The starting design is a nanobody (VHH) modelled against a P-II family nitrogen regulator from Acidobacteriota, where it sits across a helix and a neighbouring loop.

Target sequence: MKEIKAIVQPFMVEAILHRLEDLEIPGLTLSEVRGWGRSRAEGARESVQEAGHAFALKTKIEVVVPDAMVEPIVDAISSAARTGRPGDGKIFVSGVERALRIRTGEEDEDGL

Starting design: EVQLVESGGGLVQAGGSLRLSCVASGITIGDGLMAWYRQPPGNERDWVATISGGNTQYADSVKGRFTVSRDNAKNTLYLQMNSLEPEDTATYYCWDKKAEIWGQGTLVTVSS

This is the structural model for those sequences.
């Protein structure tokens, strides 16, 4: 199983969620984050000042899925979030060694 | 026992067409999420297409050439492959999300 972490523009989140509706994902989390990087300087639509630096507002989407769901989900997120301009965001995929559903004790893919 | 069995692979010349079948037994495929993957010789398994409900997705490399469909009366998933290229040579696998199982694969060889 893998974790998919997408850092995307906040205004794209609705389109992304629409594309994900039919993929039967176990669930996802959203958080508001601040990005500091090259695309922050060039094309951020939303920015905040913190500690003397301009940060771009982004949304982080996180979900843990079976390996065979990774590519359909990455395709859905990337296609929905793409404008072709700086600041479209990034998707990271990483291995997950263990998962546990707190309520039931179900583990790994059963715990998702 | 839940099984997926692919068939319809074979040797075809570039520009040709093939239709792959994936027959499910022990489960009803219904509107559930299913996918096609392929593994080129000596390479990793690559995502090809997904079907869920009435929605389909395709990898960029096969868009416009491949069509995924299913026939619930026959409990069968299909992959129609048109305009085949030598780069499409691979073992093709179907996957069912609900059962989290793979088929055994069917070999497609595209000669130039």
């Amino acid at each position: 199983m893998k974790e998919i972490k997408a850092i995307v523009q906040p205004f794209m989140v609705e389109a992304i969620l629409h594309r994900l509706e039919d993929l039967e994902i176990p669930g996802l989390t959203l958080s508001e984050v601040r990005g500091w990087g090259r695309s922050r300087a060039e094309g951020a639509r939303e920015s905040v000042q913190e500690a003397g630096h301009a940060f771009a507002l982004k949304t982080k989407i996180e979900v843990v899925v079976p390996d065979a769901m990774v590519e359909p989900i990455v395709d859905a997120i990337s296609s929905a979030a793409r404008t072709g301009r700086p600041g479209d965001g990034k998707i990271f995929v990483s291995g997950v060694e263990r998962a546990l559903r707190i309520r039931t004790g179900e583990e790994d893919e059963d715990g998702l | 026992e839940v099984q997926l069995v692919e068939s319809g692979g074979g040797l075809v010349q570039a520009g040709g067409s093939l239709r792959l079948s994936c027959v499910a037994s022990g489960i009803t495929i219904g509107d559930g999420l299913m996918a096609w993957y392929r593994q080129p010789p000596g390479n990793e398994r690559d995502w090809v297409a997904t079907i869920s409900g009435g929605n389909t997705q395709y990898a960029d490399s096969v868009k416009g050439r491949f069509t995924v469909s299913r026939d619930n009366a026959k409990n069968t998933l299909y992959l129609q492959m048109n305009s085949l290229e030598p780069e499409d040579t691979a073992t093709y696998y179907c996957w069912d999300k609900k059962a989290e199982i793979w088929g055994q694969g069917t070999l497609v060889t595209v000669s130039s």

Residues are numbered sequentially along each chain, not by an antibody scheme. All structures and outcomes here come from computation, not from measurement.

Binder residues L33, Y37, W95 and W102 gather around target A68 and M69 at the start of the helix, while binder W47 and Q57 meet it further along, around P72 and D75. At the acidic target loop, binder S52 and N55 hydrogen-bond to D22, and binder K97 to the backbone of E24. Binder D60 and E100 lie near like charges, target D75 and E109 respectively. Each design below makes one mutation in the parent, the best design so far.

S52F, in CDR2, is expected to hurt severely. The serine hydrogen-bonds to the backbone of target D22, whereas with phenylalanine the binder cannot be placed with confidence. The ring cannot make that bond and is probably too bulky to sit against the loop.

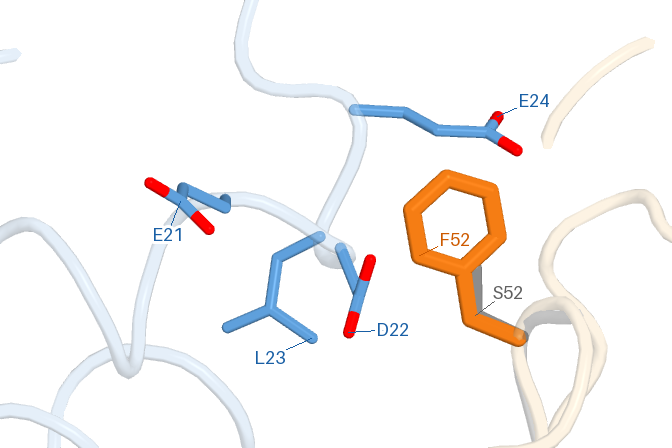
S52F overlaid on the parent's pose near target D22, L23 and E24, with the old side chain gray, the new one orange and target residues blue. The close-ups each come from a single predicted structure, whose polar contacts are dashed; the text counts only contacts that most of the models share.

K97R, in CDR3, scores above the parent. Arginine keeps the lysine's hydrogen bond to the backbone of target E24 and its packing against E24 and M69, and also reaches P66. Elsewhere, binder L33, T50 and S52 gain packing against target E24, P72 and D22 respectively, and binder D60 is no longer close to target D75. The longer side chain may seat the binder more snugly. K97R is carried forward.

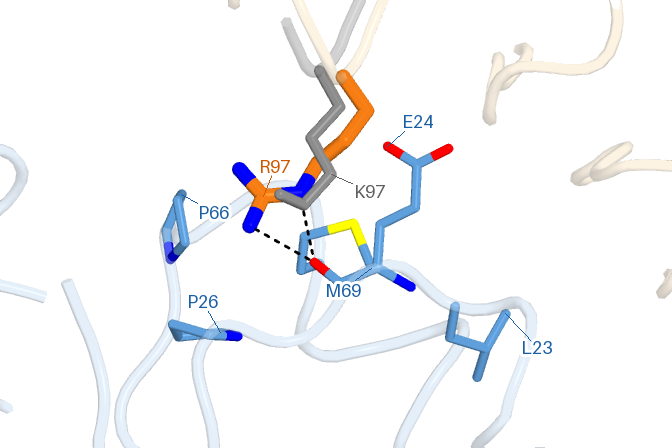
K97R with target L23, E24, P26, P66 and M69.

The predicted effect of R97N is strongly negative. Asparagine hydrogen-bonds to target E24 and still touches M69, but gives up the bond to the backbone and the packing against E24 and P66. It seems too short to cover the surface that arginine spans.

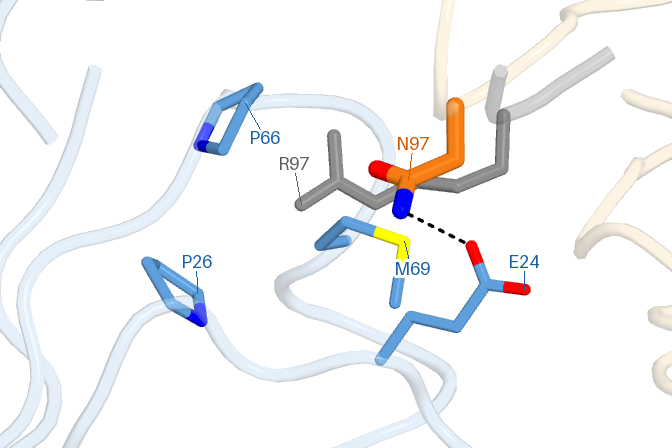
R97N with target E24, P26, P66 and M69.

N55H, in CDR2, scores level with the parent and is not kept. A hydrogen bond to target D22 gives way to packing against the same residue, and binder D60 returns to the vicinity of target D75. Either way of meeting D22 appears acceptable.

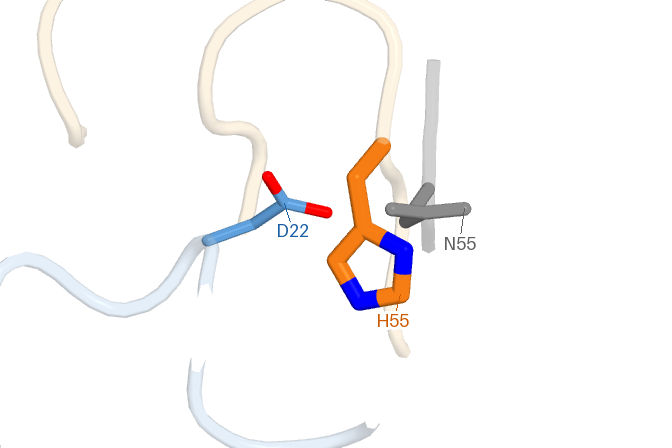
N55H beside target D22.

With T50F, also in CDR2, the design is expected to be a much weaker binder. Threonine rests against target P72, and the phenylalanine variant has no reliably predicted binding mode. A large ring here plausibly holds the helix away from the binder.

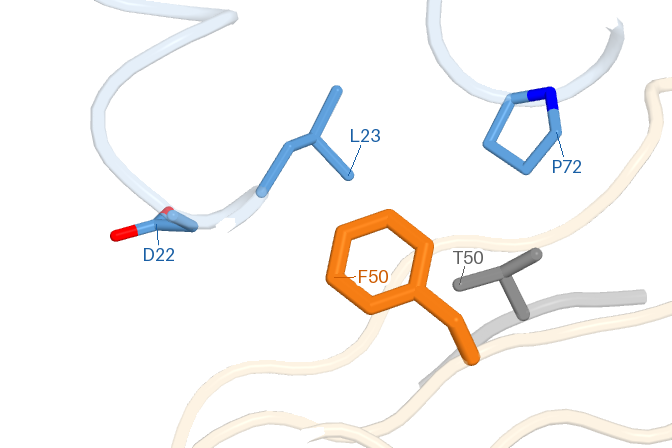
T50F with target D22, L23 and P72.

Y58H is expected to make little difference, and the parent stands. Tyrosine and histidine alike only graze target D75, which suggests that this CDR2 side chain contributes little to the interface.

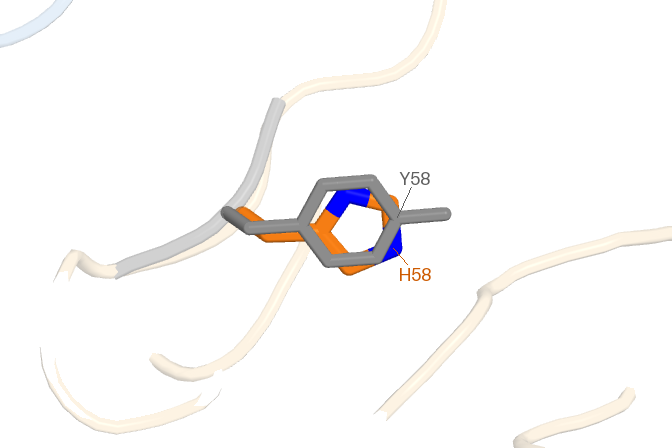
Y58H, with no target residue near enough to be drawn.

S52N scores below the parent. Asparagine retains the hydrogen bond to the backbone of target D22, but its packing shifts from D22 to E24. Although binder N55 gains packing on D22, target E24 loses its backbone hydrogen bond with binder L33 and its packing with R97, and binder T50 leaves target P72. Even a modest increase in size appears to disturb the neighbouring contacts.

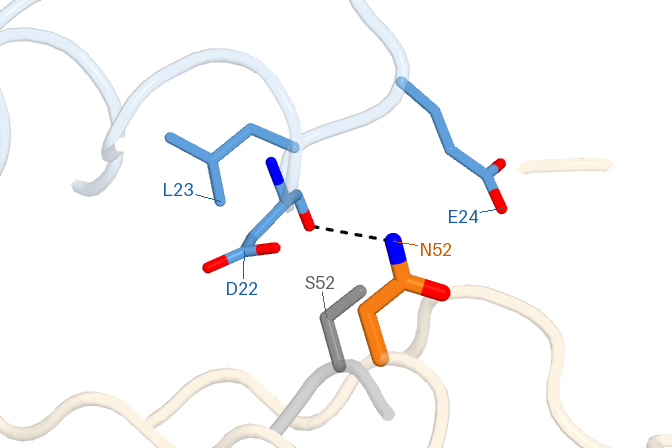
S52N with target D22, L23 and E24.

R97V is expected to hurt badly. Of the arginine's contacts, valine keeps only target M69, and binder L33 loses its own contact with that methionine. A short, branched side chain apparently cannot bridge the helix and the loop at E24.

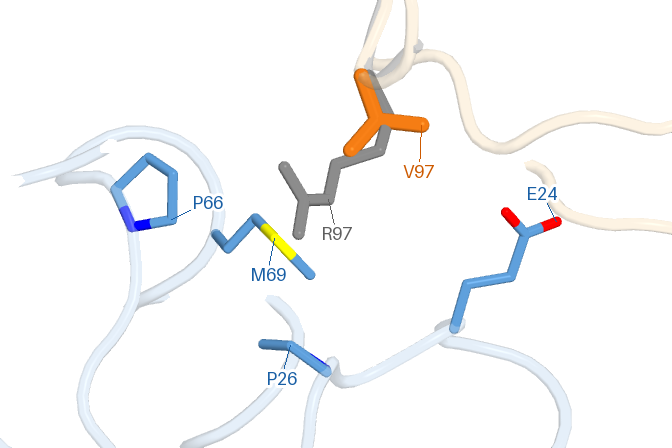
R97V with target E24, P26, P66 and M69.

S52L has a large negative predicted effect. Leucine lies against target D22, L23 and E24 but cannot form the serine's hydrogen bond. The backbone bond from binder L33 to target E24 also disappears, as does the contact of binder T50 with target P72. Broader packing seems a poor exchange for close hydrogen bonding along this loop.

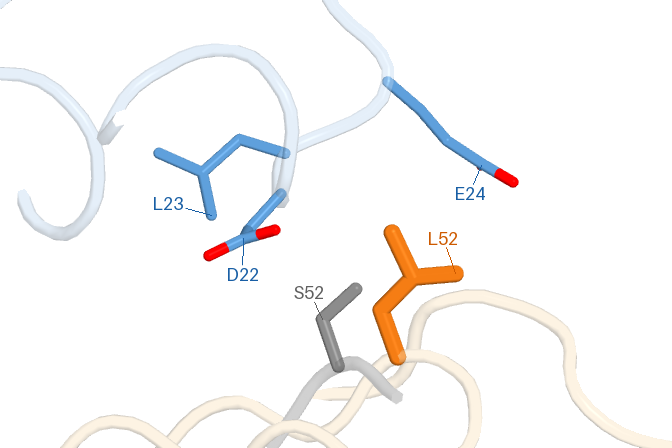
S52L with target D22, L23 and E24.

A35L, in CDR1, is expected to give a stronger binder. Alanine makes no consistent contact with the target, whereas leucine reaches A68 and P72 on the helix. It probably fills an empty nonpolar space, and this appears to outweigh binder T50 losing touch with P72 and binder D60 again lying near target D75. A35L joins K97R in the parent.

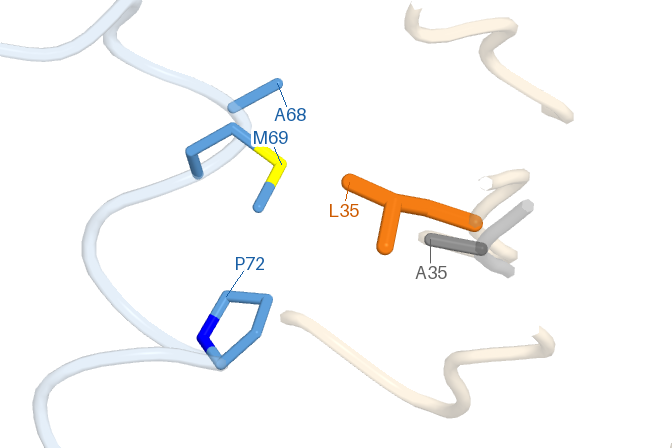
A35L with target A68, M69 and P72.

R97E scores far below this new parent. Arginine engages target E24, P66 and M69, but with glutamate no dependable arrangement of the complex emerges. Repulsion is a likely cause, since the mutation puts a negative charge beside E24.

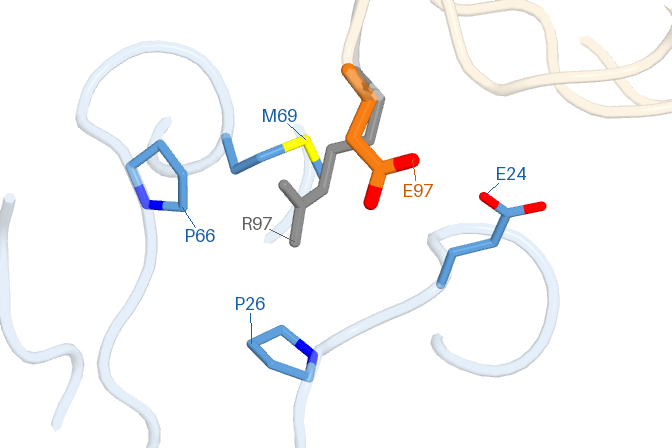
R97E with target E24, P26, P66 and M69.

For W95T, in CDR3, the predicted effect is sharply negative. Tryptophan covers target P66, A68 and M69, and without it the binder's placement becomes uncertain. Threonine is presumably much too small to bury this hydrophobic patch.

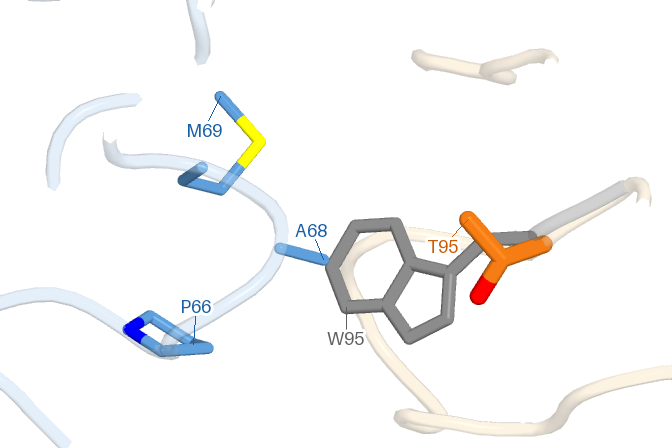
W95T overlaid on the parent's pose, with target P66, A68 and M69.

R97L scores about the same as the parent, so arginine stays. Leucine loses the hydrogen bond and the contact with target P66 but still packs against both E24 and M69. Binder N55 and E100 also gain packing, on target D22 and E109 respectively. Positive charge therefore seems dispensable at position 97 if the side chain lies against both loop and helix.

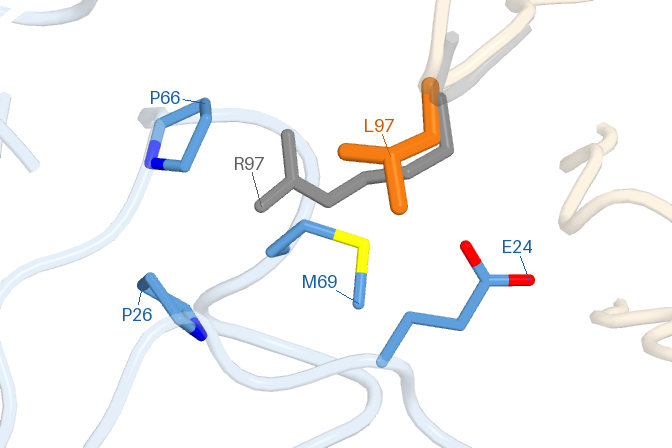
R97L with target E24, P26, P66 and M69.

The predicted effect of E100L, in CDR3, is neutral, and it is not adopted. Leucine removes the like-charge pairing with target E109 and touches P66, but binder R97 loses its own contact with P66. The gain and loss may cancel.

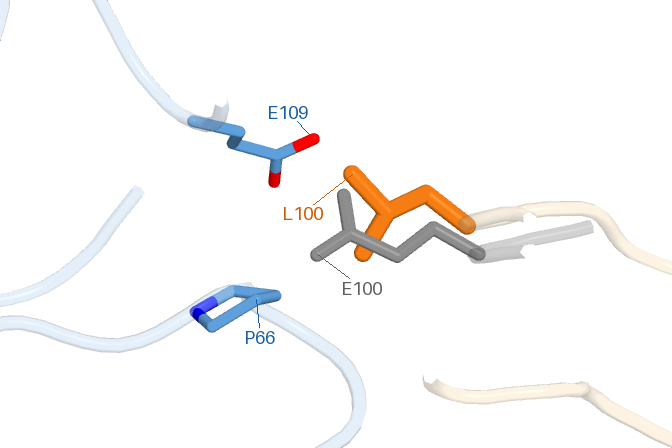
E100L with target P66 and E109.

Q57N, in CDR2, is expected neither to help nor to hurt, leaving the parent unchanged. Glutamine packs against target P72 and hydrogen-bonds to its backbone and to D75, while asparagine bonds to target R19 instead. Binder L33 also loses target M69, and binder R97 loses P66. The new bond may compensate, though the contacts do not fully explain the even result.

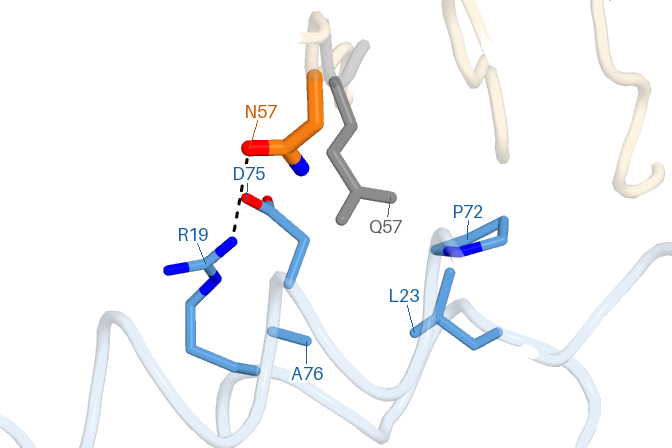
Q57N with target R19, L23, P72, D75 and A76.

The R97T design is expected to be a weaker binder. Threonine only brushes target E24 and retains none of the arginine's other contacts, consistent with a need for reach. The contacts do not explain why the penalty is milder than for asparagine or valine, which were tested before A35L entered the parent.

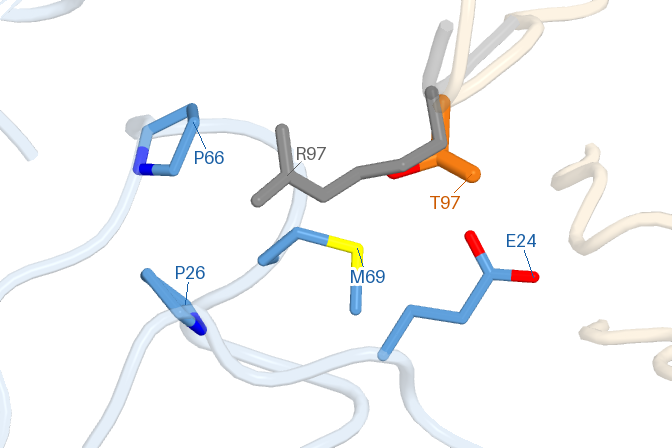
R97T with target E24, P26, P66 and M69.

S52E scores far below the parent. The serine's hydrogen bond and packing at target D22 give way to a complex that cannot be modelled confidently. Glutamate probably both crowds the loop and is repelled by its acidic D22 and E24.

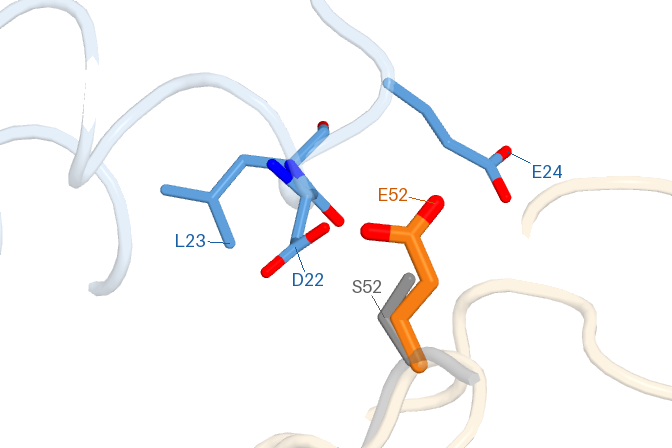
S52E overlaid on the parent's pose, with target D22, L23 and E24.

L33F, in CDR1, is expected to hurt. Phenylalanine preserves the leucine's packing against target L23, E24 and M69, along with the backbone hydrogen bond to E24. The losses fall on its neighbours: binder L35 no longer packs against target P72, nor R97 against E24 and P66. The larger ring may push them out of position.

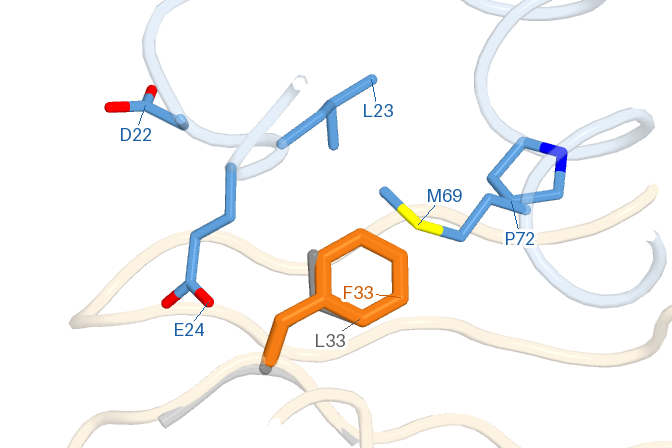
L33F with target D22, L23, E24, M69 and P72.

The best design overall carries A35L and K97R. It scores far above the starting design, and its interface is predicted with confidence.

Final design: EVQLVESGGGLVQAGGSLRLSCVASGITIGDGLMLWYRQPPGNERDWVATISGGNTQYADSVKGRFTVSRDNAKNTLYLQMNSLEPEDTATYYCWDRKAEIWGQGTLVTVSS

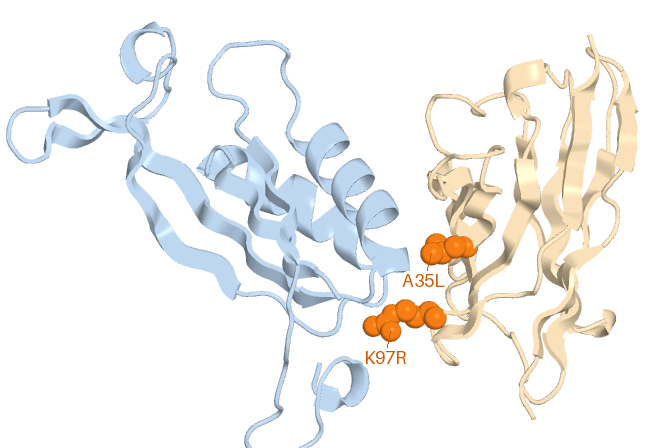
The whole final complex, with the target pale blue, the binder pale orange and the side chains from A35L and K97R as orange spheres.

The predictions favour a binder that covers the target's nonpolar P66, A68, M69 and P72 while hydrogen-bonding closely to the loop from D22 to E24. On the nonpolar surface they favour the broad ring of W95, leucine over alanine at binder position 35, and leucine over phenylalanine at 33. Framework residues Y37, W47 and W102 also contact the helix, though none is varied here. At the loop they favour a small hydrogen-bonding serine at 52, and at 97 a side chain that packs against both target E24 and M69: arginine scores above lysine, and leucine does about as well as arginine.

Binder positions 55, 57, 58 and 100 each tolerate the one substitution tried, without predicted gain. The changes to avoid, by these predictions, are larger side chains at 52, phenylalanine at 33 or 50, short side chains at 95 or 97, and negative charge at 52 or 97, where the binder faces the acidic loop.